# Editing a nanobody against a MazZ domain protein

The target is a dATP/dGTP diphosphohydrolase MazZ domain-containing protein from Bacteroidota.

Target sequence (possibly a single domain): MDIIALEKERLEWSLRTFTEATPMGSLQKAKEEIREIEEDITKNIKNPVEYADAIMCIFDVAARMGISAEEVMIAYEEKLTINMKRTWKKNSNNSYSHIKS

Starting nanobody, numbered sequentially along the chain: QVQLQESGGGLVQAGGSLRLSCAASGRTSNITIMGWFRQAPGKEREFVAAVLWRSGNAYNADSVKGRFTISRDNAKNTVSLQMNSLKPEDTAVYYCAAIALIEGIGDSNTYWGQGTQVTVSS

Structure prediction before any mutation:
């Protein structure tokens, strides 16, 4: 099952079930799921559920802003291509930032 | 502030068709989603269909899938619901709904029309 088809099902369910949900409400839920991912990392727990939850929340934020899953994935592909051509440096917190031209 | 006005309801025999229309006015540039809900006597309001305003991607409840088609016209700020193969179970008041961003707040509100009656006789 592809992500576009899954998102069609998820949004239909979300619109039907959560008639008063808002973009900011879904974003707060996404922050909660990211915090749960942090907890799993700290405890060395390898469970994909929290990652799926976070992904679903982010797609819901986009949808309620009027941005389709298809548009998100198009932007994903474009951004990936751009990032692969960049030069990156490591930050002190072990993340990476691109070096601006 | 968005105002919604439904039209197109009426009486039709089972197997027939109706087309509902909903015109949005006011601060329509902030609309992100429009759609339809319905409420039959003695029942809770239920989702029927919605469309993402910019893309036109449509979403339908299982009970109407294959029979109802939602579409939108961005230039006229109008959403339509083509209802085919109507059944007595489709009898309800149909409400247009719009989700619109609230300028300066970064969140949204849901706006509702007054409703239009659809009655399907056997």
């Amino acid at each position: 099952m592809d992500i576009i088809a899954l998102e069609k099902e998820r949004l239909e369910w979300s619109l039907r079930t959560f008639t008063e949900a808002t973009p900011m409400g879904s974003l707060q839920k996404a922050k909660e799921e990211i915090r749960e991912i942090e907890e799993d990392i700290t405890k060395n727990i390898k469970n994909p559920v929290e990652y799926a939850d976070a992904i679903m929340c982010i797609f819901d934020v986009a949808a309620r802003m009027g941005i389709s899953a298809e548009e998100v994935m198009i932007a994903y592909e474009e951004k990936l291509t751009i990032n692969m051509k960049r030069t990156w440096k490591k930050n002190s917190n072990n993340s990476y930032s691109h070096i601006k031209s | 502030q968005v105002q919604l006005q439904e039209s197109g309801g009426g009486l039709v025999q089972a197997g027939g068709s109706l087309r509902l229309s909903c015109a949005a006015s006011g601060r329509t540039s902030n609309i992100t989603i429009m759609g339809w809900f319905r409420q039959a006597p003695g029942k809770e309001r239920e989702f029927v269909a919605a469309v993402l305003w910019r893309s036109g991607n449509a979403y339908n409840a299982d009970s109407v899938k294959g029979r109802f088609t939602i579409s939108r016209d961005n230039a006229k700020n109008t959403v339509s619901l083509q209802m085919n193969s109507l059944k007595p179970e489709d009898t309800a008041v149909y409400y247009c709904a719009a989700i619109a961003l609230i300028e300066g707040i970064g969140d949204s509100n849901t706006y509702w029309g007054q409703g239009t009656q659809v009655t399907v006789s056997s």

Nothing here was measured: the structures and the outcomes are all computed predictions.

## Step 1: L52R

L52R leaves the nanobody a weaker predicted binder. Neither the starting leucine nor the arginine in CDR2 gives a reliably placed complex, so there are no contacts to explain the difference. The starting design remains the running best.

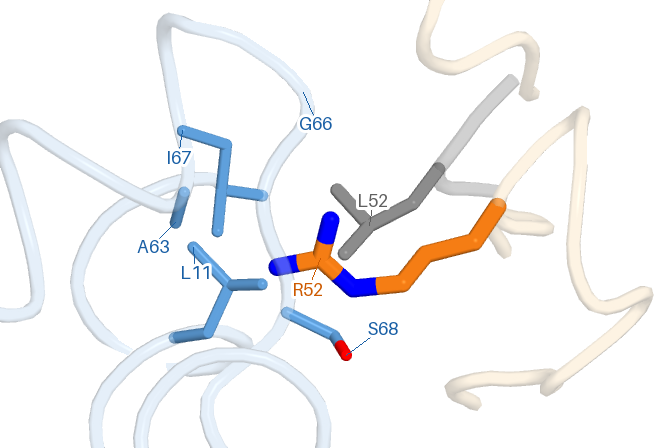
L52R near target L11, A63, G66 and S68, with the old side chain gray, the new one orange and target residues blue. In every panel, a dashed line is a polar contact in that particular model; some don't hold up in repeat predictions, and the text doesn't count them.

## Step 2: Y59I

Y59I makes predicted binding stronger. The model now settles on a binding position, with I59 in CDR2 resting against target L11 and E12. A compact, branched hydrocarbon plausibly fits this helix face better than a bulky aromatic ring. The edit is carried forward.

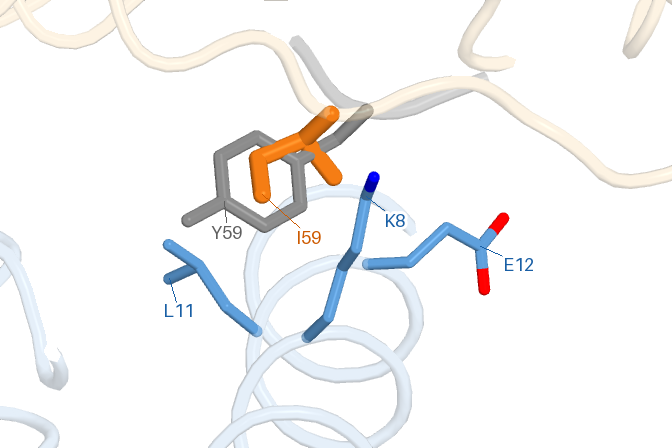
Y59I beside target K8, L11 and E12.

## Step 3: T32L/S55D/L101M

Predicted binding improves after T32L/S55D/L101M. In CDR1, position 32 loses its hydrogen bond to the target R64 backbone but still touches target M65, as does CDR3 position 101 before and after.

Where S55 only grazed target S68 and E71, D55 hydrogen-bonds to S68 and lies against E71, despite the nearby negative charges of E70 and E71. Binder N57 also gains contact with target S68 and a hydrogen bond to E70. The better-engaged CDR2 may explain the gain, but no edit is isolated. All three are kept.

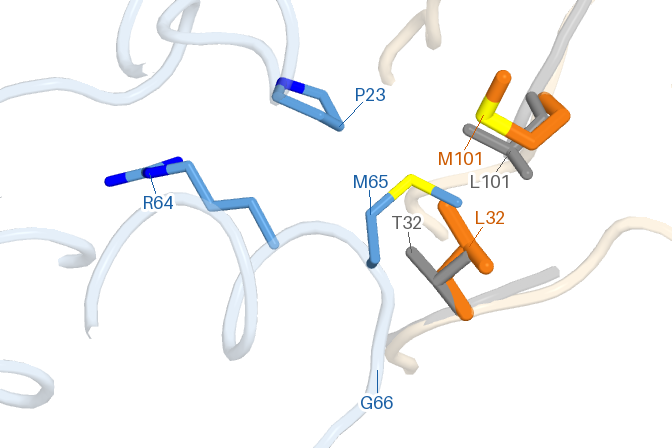
T32L and L101M with target P23, R64, M65 and G66.

## Step 4: D55Q/D107S

D55Q/D107S leaves a much weaker predicted binder, with no dependable binding position. Besides changing the partner of target S68, it replaces binder D107, which sits against target T22 and M24 and hydrogen-bonds to T22 and the M24 backbone. Serine may be too short to do that job, though either edit could contribute. Both are dropped.

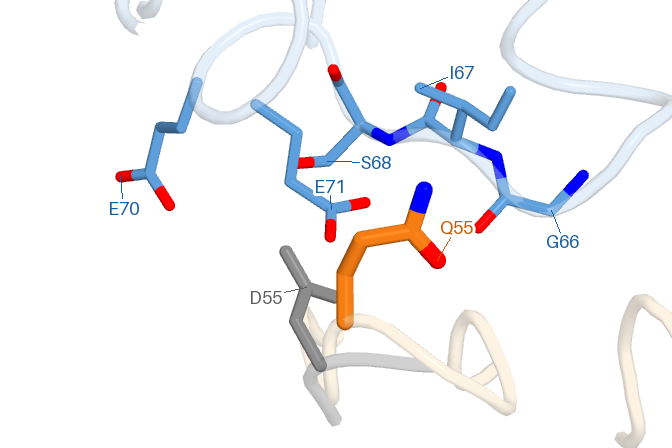
D55Q near target S68, E70 and E71, with the variant overlaid on the earlier design's pose.

## Step 5: D55Q/I99L

D55Q/I99L makes predicted binding far weaker, and the complex is again poorly defined. I99 in CDR3 only brushed target L15 and R64, while D55 held the hydrogen bond to target S68. Losing that bond is a possible cause, but the pair cannot be separated. The running best stands.

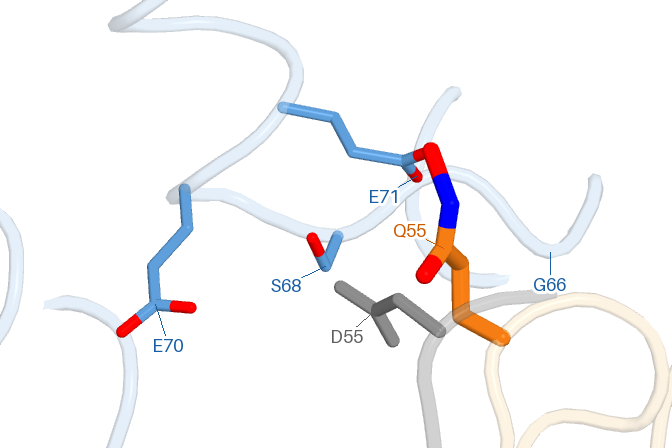
D55Q with target G66, S68, E70 and E71.

## Step 6: L32F/I33L/R54K

Predicted binding deteriorates sharply after L32F/I33L/R54K, leaving no trustworthy pose. Beforehand, L32 lay on target M65, I33 skimmed target L15, A63 and R64, and R54 formed a salt bridge with target E71. Each edit preserves chemical class but changes shape, which may matter in closely fitted loops. None is kept.

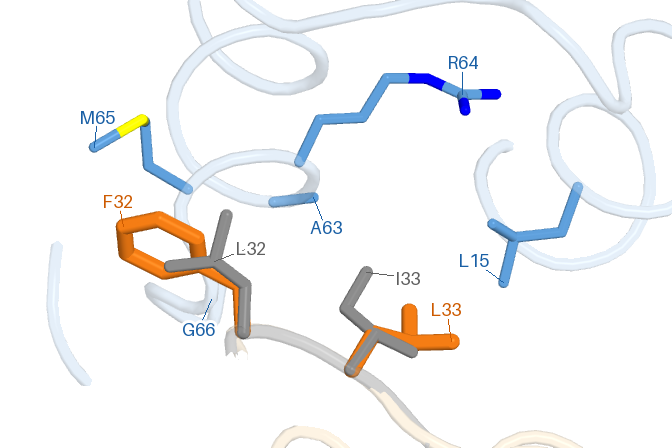
L32F and I33L near target L15, A63, R64 and M65, with the variant superimposed on the earlier design's pose.

## Step 7: D55Q/M101L

D55Q/M101L leaves the nanobody a weaker predicted binder. Q55 still lies against target E71 and now hydrogen-bonds to it, but the bond to target S68 is gone. L101 touches target M65 as methionine did, while binder T110 loses its hydrogen bond to the target T19 backbone. Relieving the charge repulsion apparently does not offset these changes, so D55 and M101 stay.

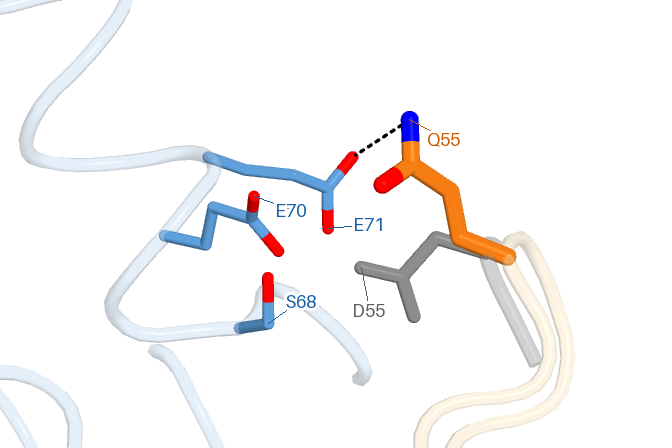
D55Q beside target S68, E70 and E71.

## Step 8: I33D/S108Y

I33D/S108Y makes predicted binding much weaker, and the model cannot place the nanobody reliably. I33 lightly touched target L15, A63 and R64, and S108 sat against target P23. A partly buried charge at 33 or crowding from a ring at 108 could each be responsible. Both edits are discarded.

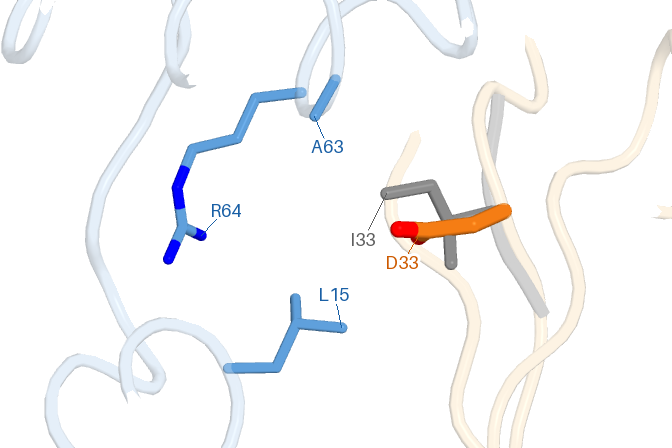
I33D near target L15, A63 and R64, with the variant mapped onto the earlier design's pose.

## Step 9: L32V/D107G/N109S

Predicted binding deteriorates severely after L32V/D107G/N109S, with no settled pose. Valine shortens the side chain that touched target M65, and N109 had no consistent target contact. Glycine removes the side chain that held target T22 and M24, making D107G the likeliest cause, though it is not isolated. The running best is unchanged.

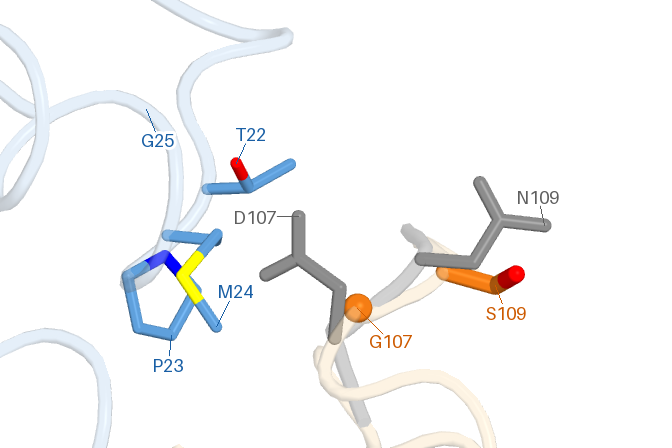
D107G and N109S with target T22, P23, M24 and G25.

## Step 10: L32T/R54N

L32T/R54N leaves a stronger predicted binder. Restoring threonine recovers the hydrogen bond to the target R64 backbone while retaining contact with target M65. Position 54 trades its salt bridge to target E71 for a hydrogen bond and close contact with that residue, plus a backbone-to-backbone hydrogen bond with target G66.

Binder L52 also gains contact with target A63, and binder N57 a hydrogen bond to target K8. The shorter polar side chains may let the loops sit closer. The pair enters the running best.

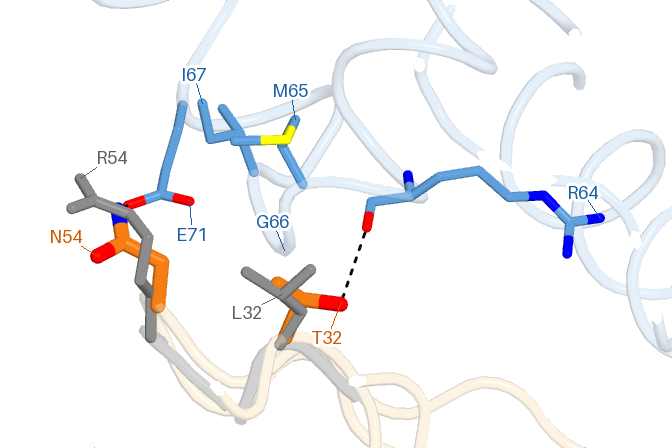
R54N and L32T with target R64, M65, G66 and E71.

## Step 11: T32R/A50E

T32R/A50E makes predicted binding far weaker, with no reliable placement. T32 was bonded to the backbone of target R64, and A50 in CDR2 just reached target L15. Arginine near another arginine and glutamate near a leucine both look like poor matches, and both add bulk. Neither is retained.

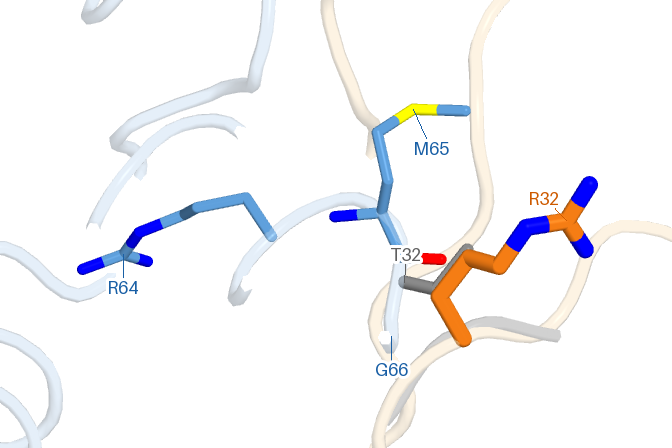
T32R near target R64, M65 and G66, with the variant overlaid on the earlier design's pose.

## Step 12: I59T

Predicted binding deteriorates after I59T. Isoleucine now lies against target K8, L11 and E12. Threonine retains L11 and E12 but exchanges the K8 packing for a hydrogen bond to its backbone. This suggests that nonpolar coverage of the helix, including the carbon stems of lysine and glutamate, is worth more than the added bond. I59 stays.

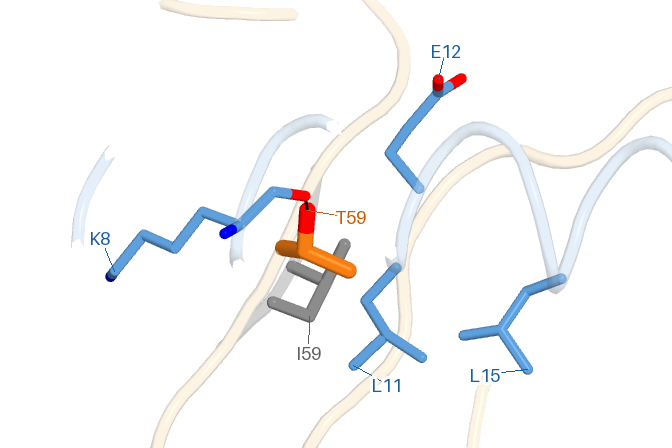
I59T against target K8, L11, E12 and L15.

## Step 13: L52G/I59V

L52G/I59V leaves a far weaker predicted binder without a clear pose. L52 nestled among target L11, A63, G66 and S68, while I59 covered target K8, L11 and E12. Removing one side chain and trimming the other probably strips too much hydrophobic surface from around target L11. Both edits are dropped.

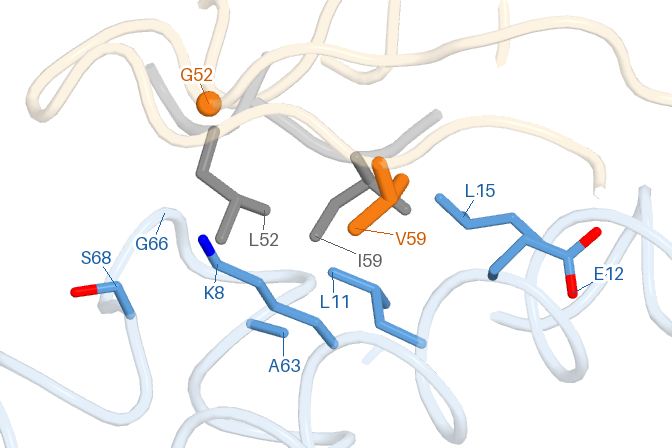
L52G and I59V with target K8, L11, E12, A63, G66 and S68.

## Step 14: I59Y/D107G/S108L

I59Y/D107G/S108L makes predicted binding much weaker, and the complex becomes uncertain. It brings back the tyrosine that step 2 replaced, removes the side chain bonded to target T22 and M24, and enlarges the residue beside target P23. With two separate patches disturbed, the loss cannot be assigned to one edit. The running best holds.

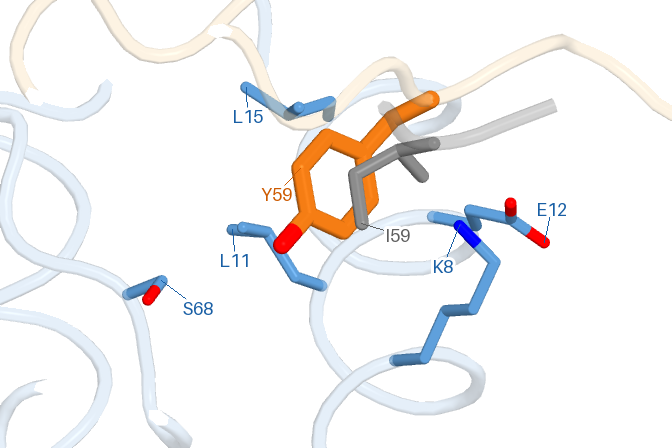
I59Y near target K8, L11, E12 and L15.

## Step 15: S108A

Predicted binding remains comparable after S108A. Alanine touches target P23 just as serine does, suggesting that the hydroxyl adds little and a small side chain is enough. The running best keeps S108.

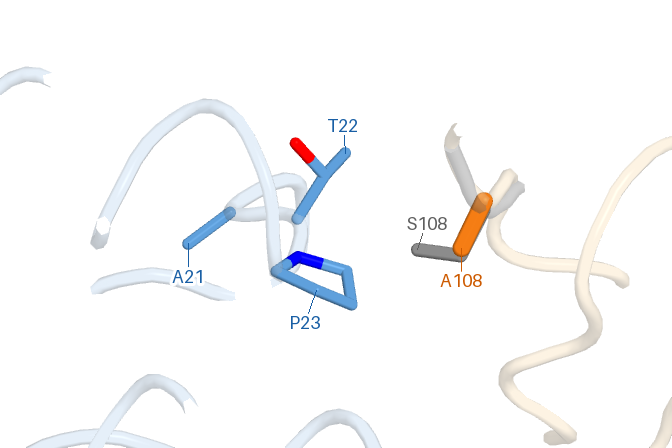
S108A beside target A21, T22 and P23.

## Step 16: I59Y/G106D

I59Y/G106D leaves a much weaker predicted binder. Tyrosine touches target K8 and L11 but loses E12, although the backbone of binder A58 gains a hydrogen bond to target K8. Position 106 only grazes target M24 either way. A poorer fit for tyrosine agrees with step 2, but replacing glycine may also strain CDR3. Neither edit is kept.

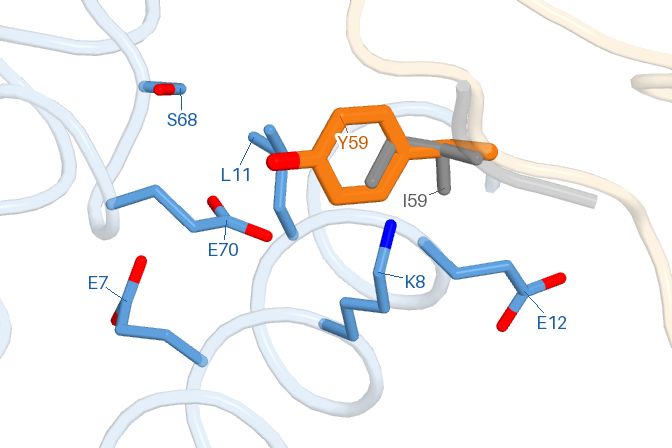
I59Y with target K8, L11 and E12.

## Step 17: T32N/I99L

T32N/I99L makes predicted binding stronger. N32 preserves the hydrogen bond to the target R64 backbone and the contact with target M65, and now also lies against R64. L99 rests on that same arginine, where isoleucine only brushed it and target L15. Closer packing around R64 plausibly explains the gain.

I99L was also part of the large predicted loss in step 5, so its effect may depend on the accompanying residues. Both edits are carried forward.

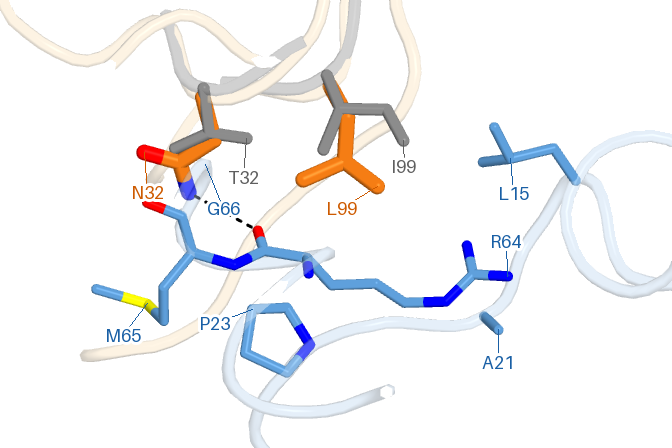
T32N and I99L with target L15, R64, M65 and G66.

## The resulting design

The best design overall carries T32N/R54N/S55D/Y59I/I99L/L101M. It is predicted to bind far better than the start, with moderate confidence in the modelled interface.

Final sequence: QVQLQESGGGLVQAGGSLRLSCAASGRTSNINIMGWFRQAPGKEREFVAAVLWNDGNAINADSVKGRFTISRDNAKNTVSLQMNSLKPEDTAVYYCAALAMIEGIGDSNTYWGQGTQVTVSS

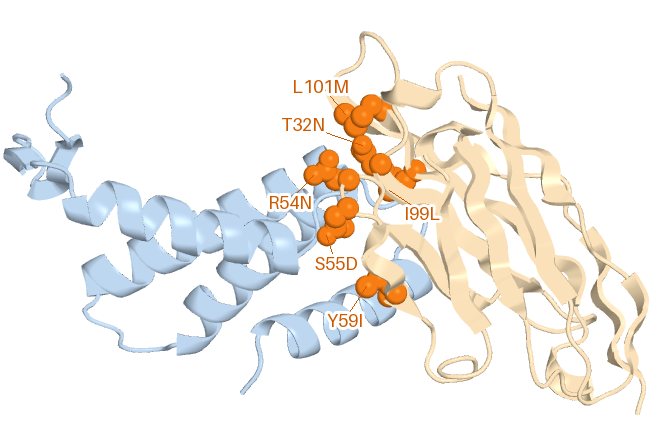
The final complex, with the target pale blue, the binder pale orange and side chains that differ from the start as orange spheres.

## What this target wants from a binder

The predictions favor medium-sized aliphatic side chains around target L11: isoleucine at binder position 59, the best-supported single choice, and leucine at 52. Framework F47 extends this patch over target E12, L15 and R16, while F37 meets target T19.

Along target G66 to E71, they favor short hydrogen-bonding residues: N54, D55 and N57. Charge matching alone is a poor guide here, since the best design gives up a salt bridge and places aspartate near two glutamates.

At target R64 and M65, they favor a small polar residue at binder 32 that reaches the backbone, with hydrophobic L99 and M101 alongside. Around target T19 to M24, the preferred arrangement is binder D107 bonding to T22 and M24, T110 bonding to the T19 backbone, and a small residue at 108.

The predictions disfavor tyrosine or threonine at binder 59. They also argue against removing the side chains at 52 or 107, glutamine at 55, added bulk at 32 or 108, and acidic residues at 33 or 50, although these were only tried alongside other edits.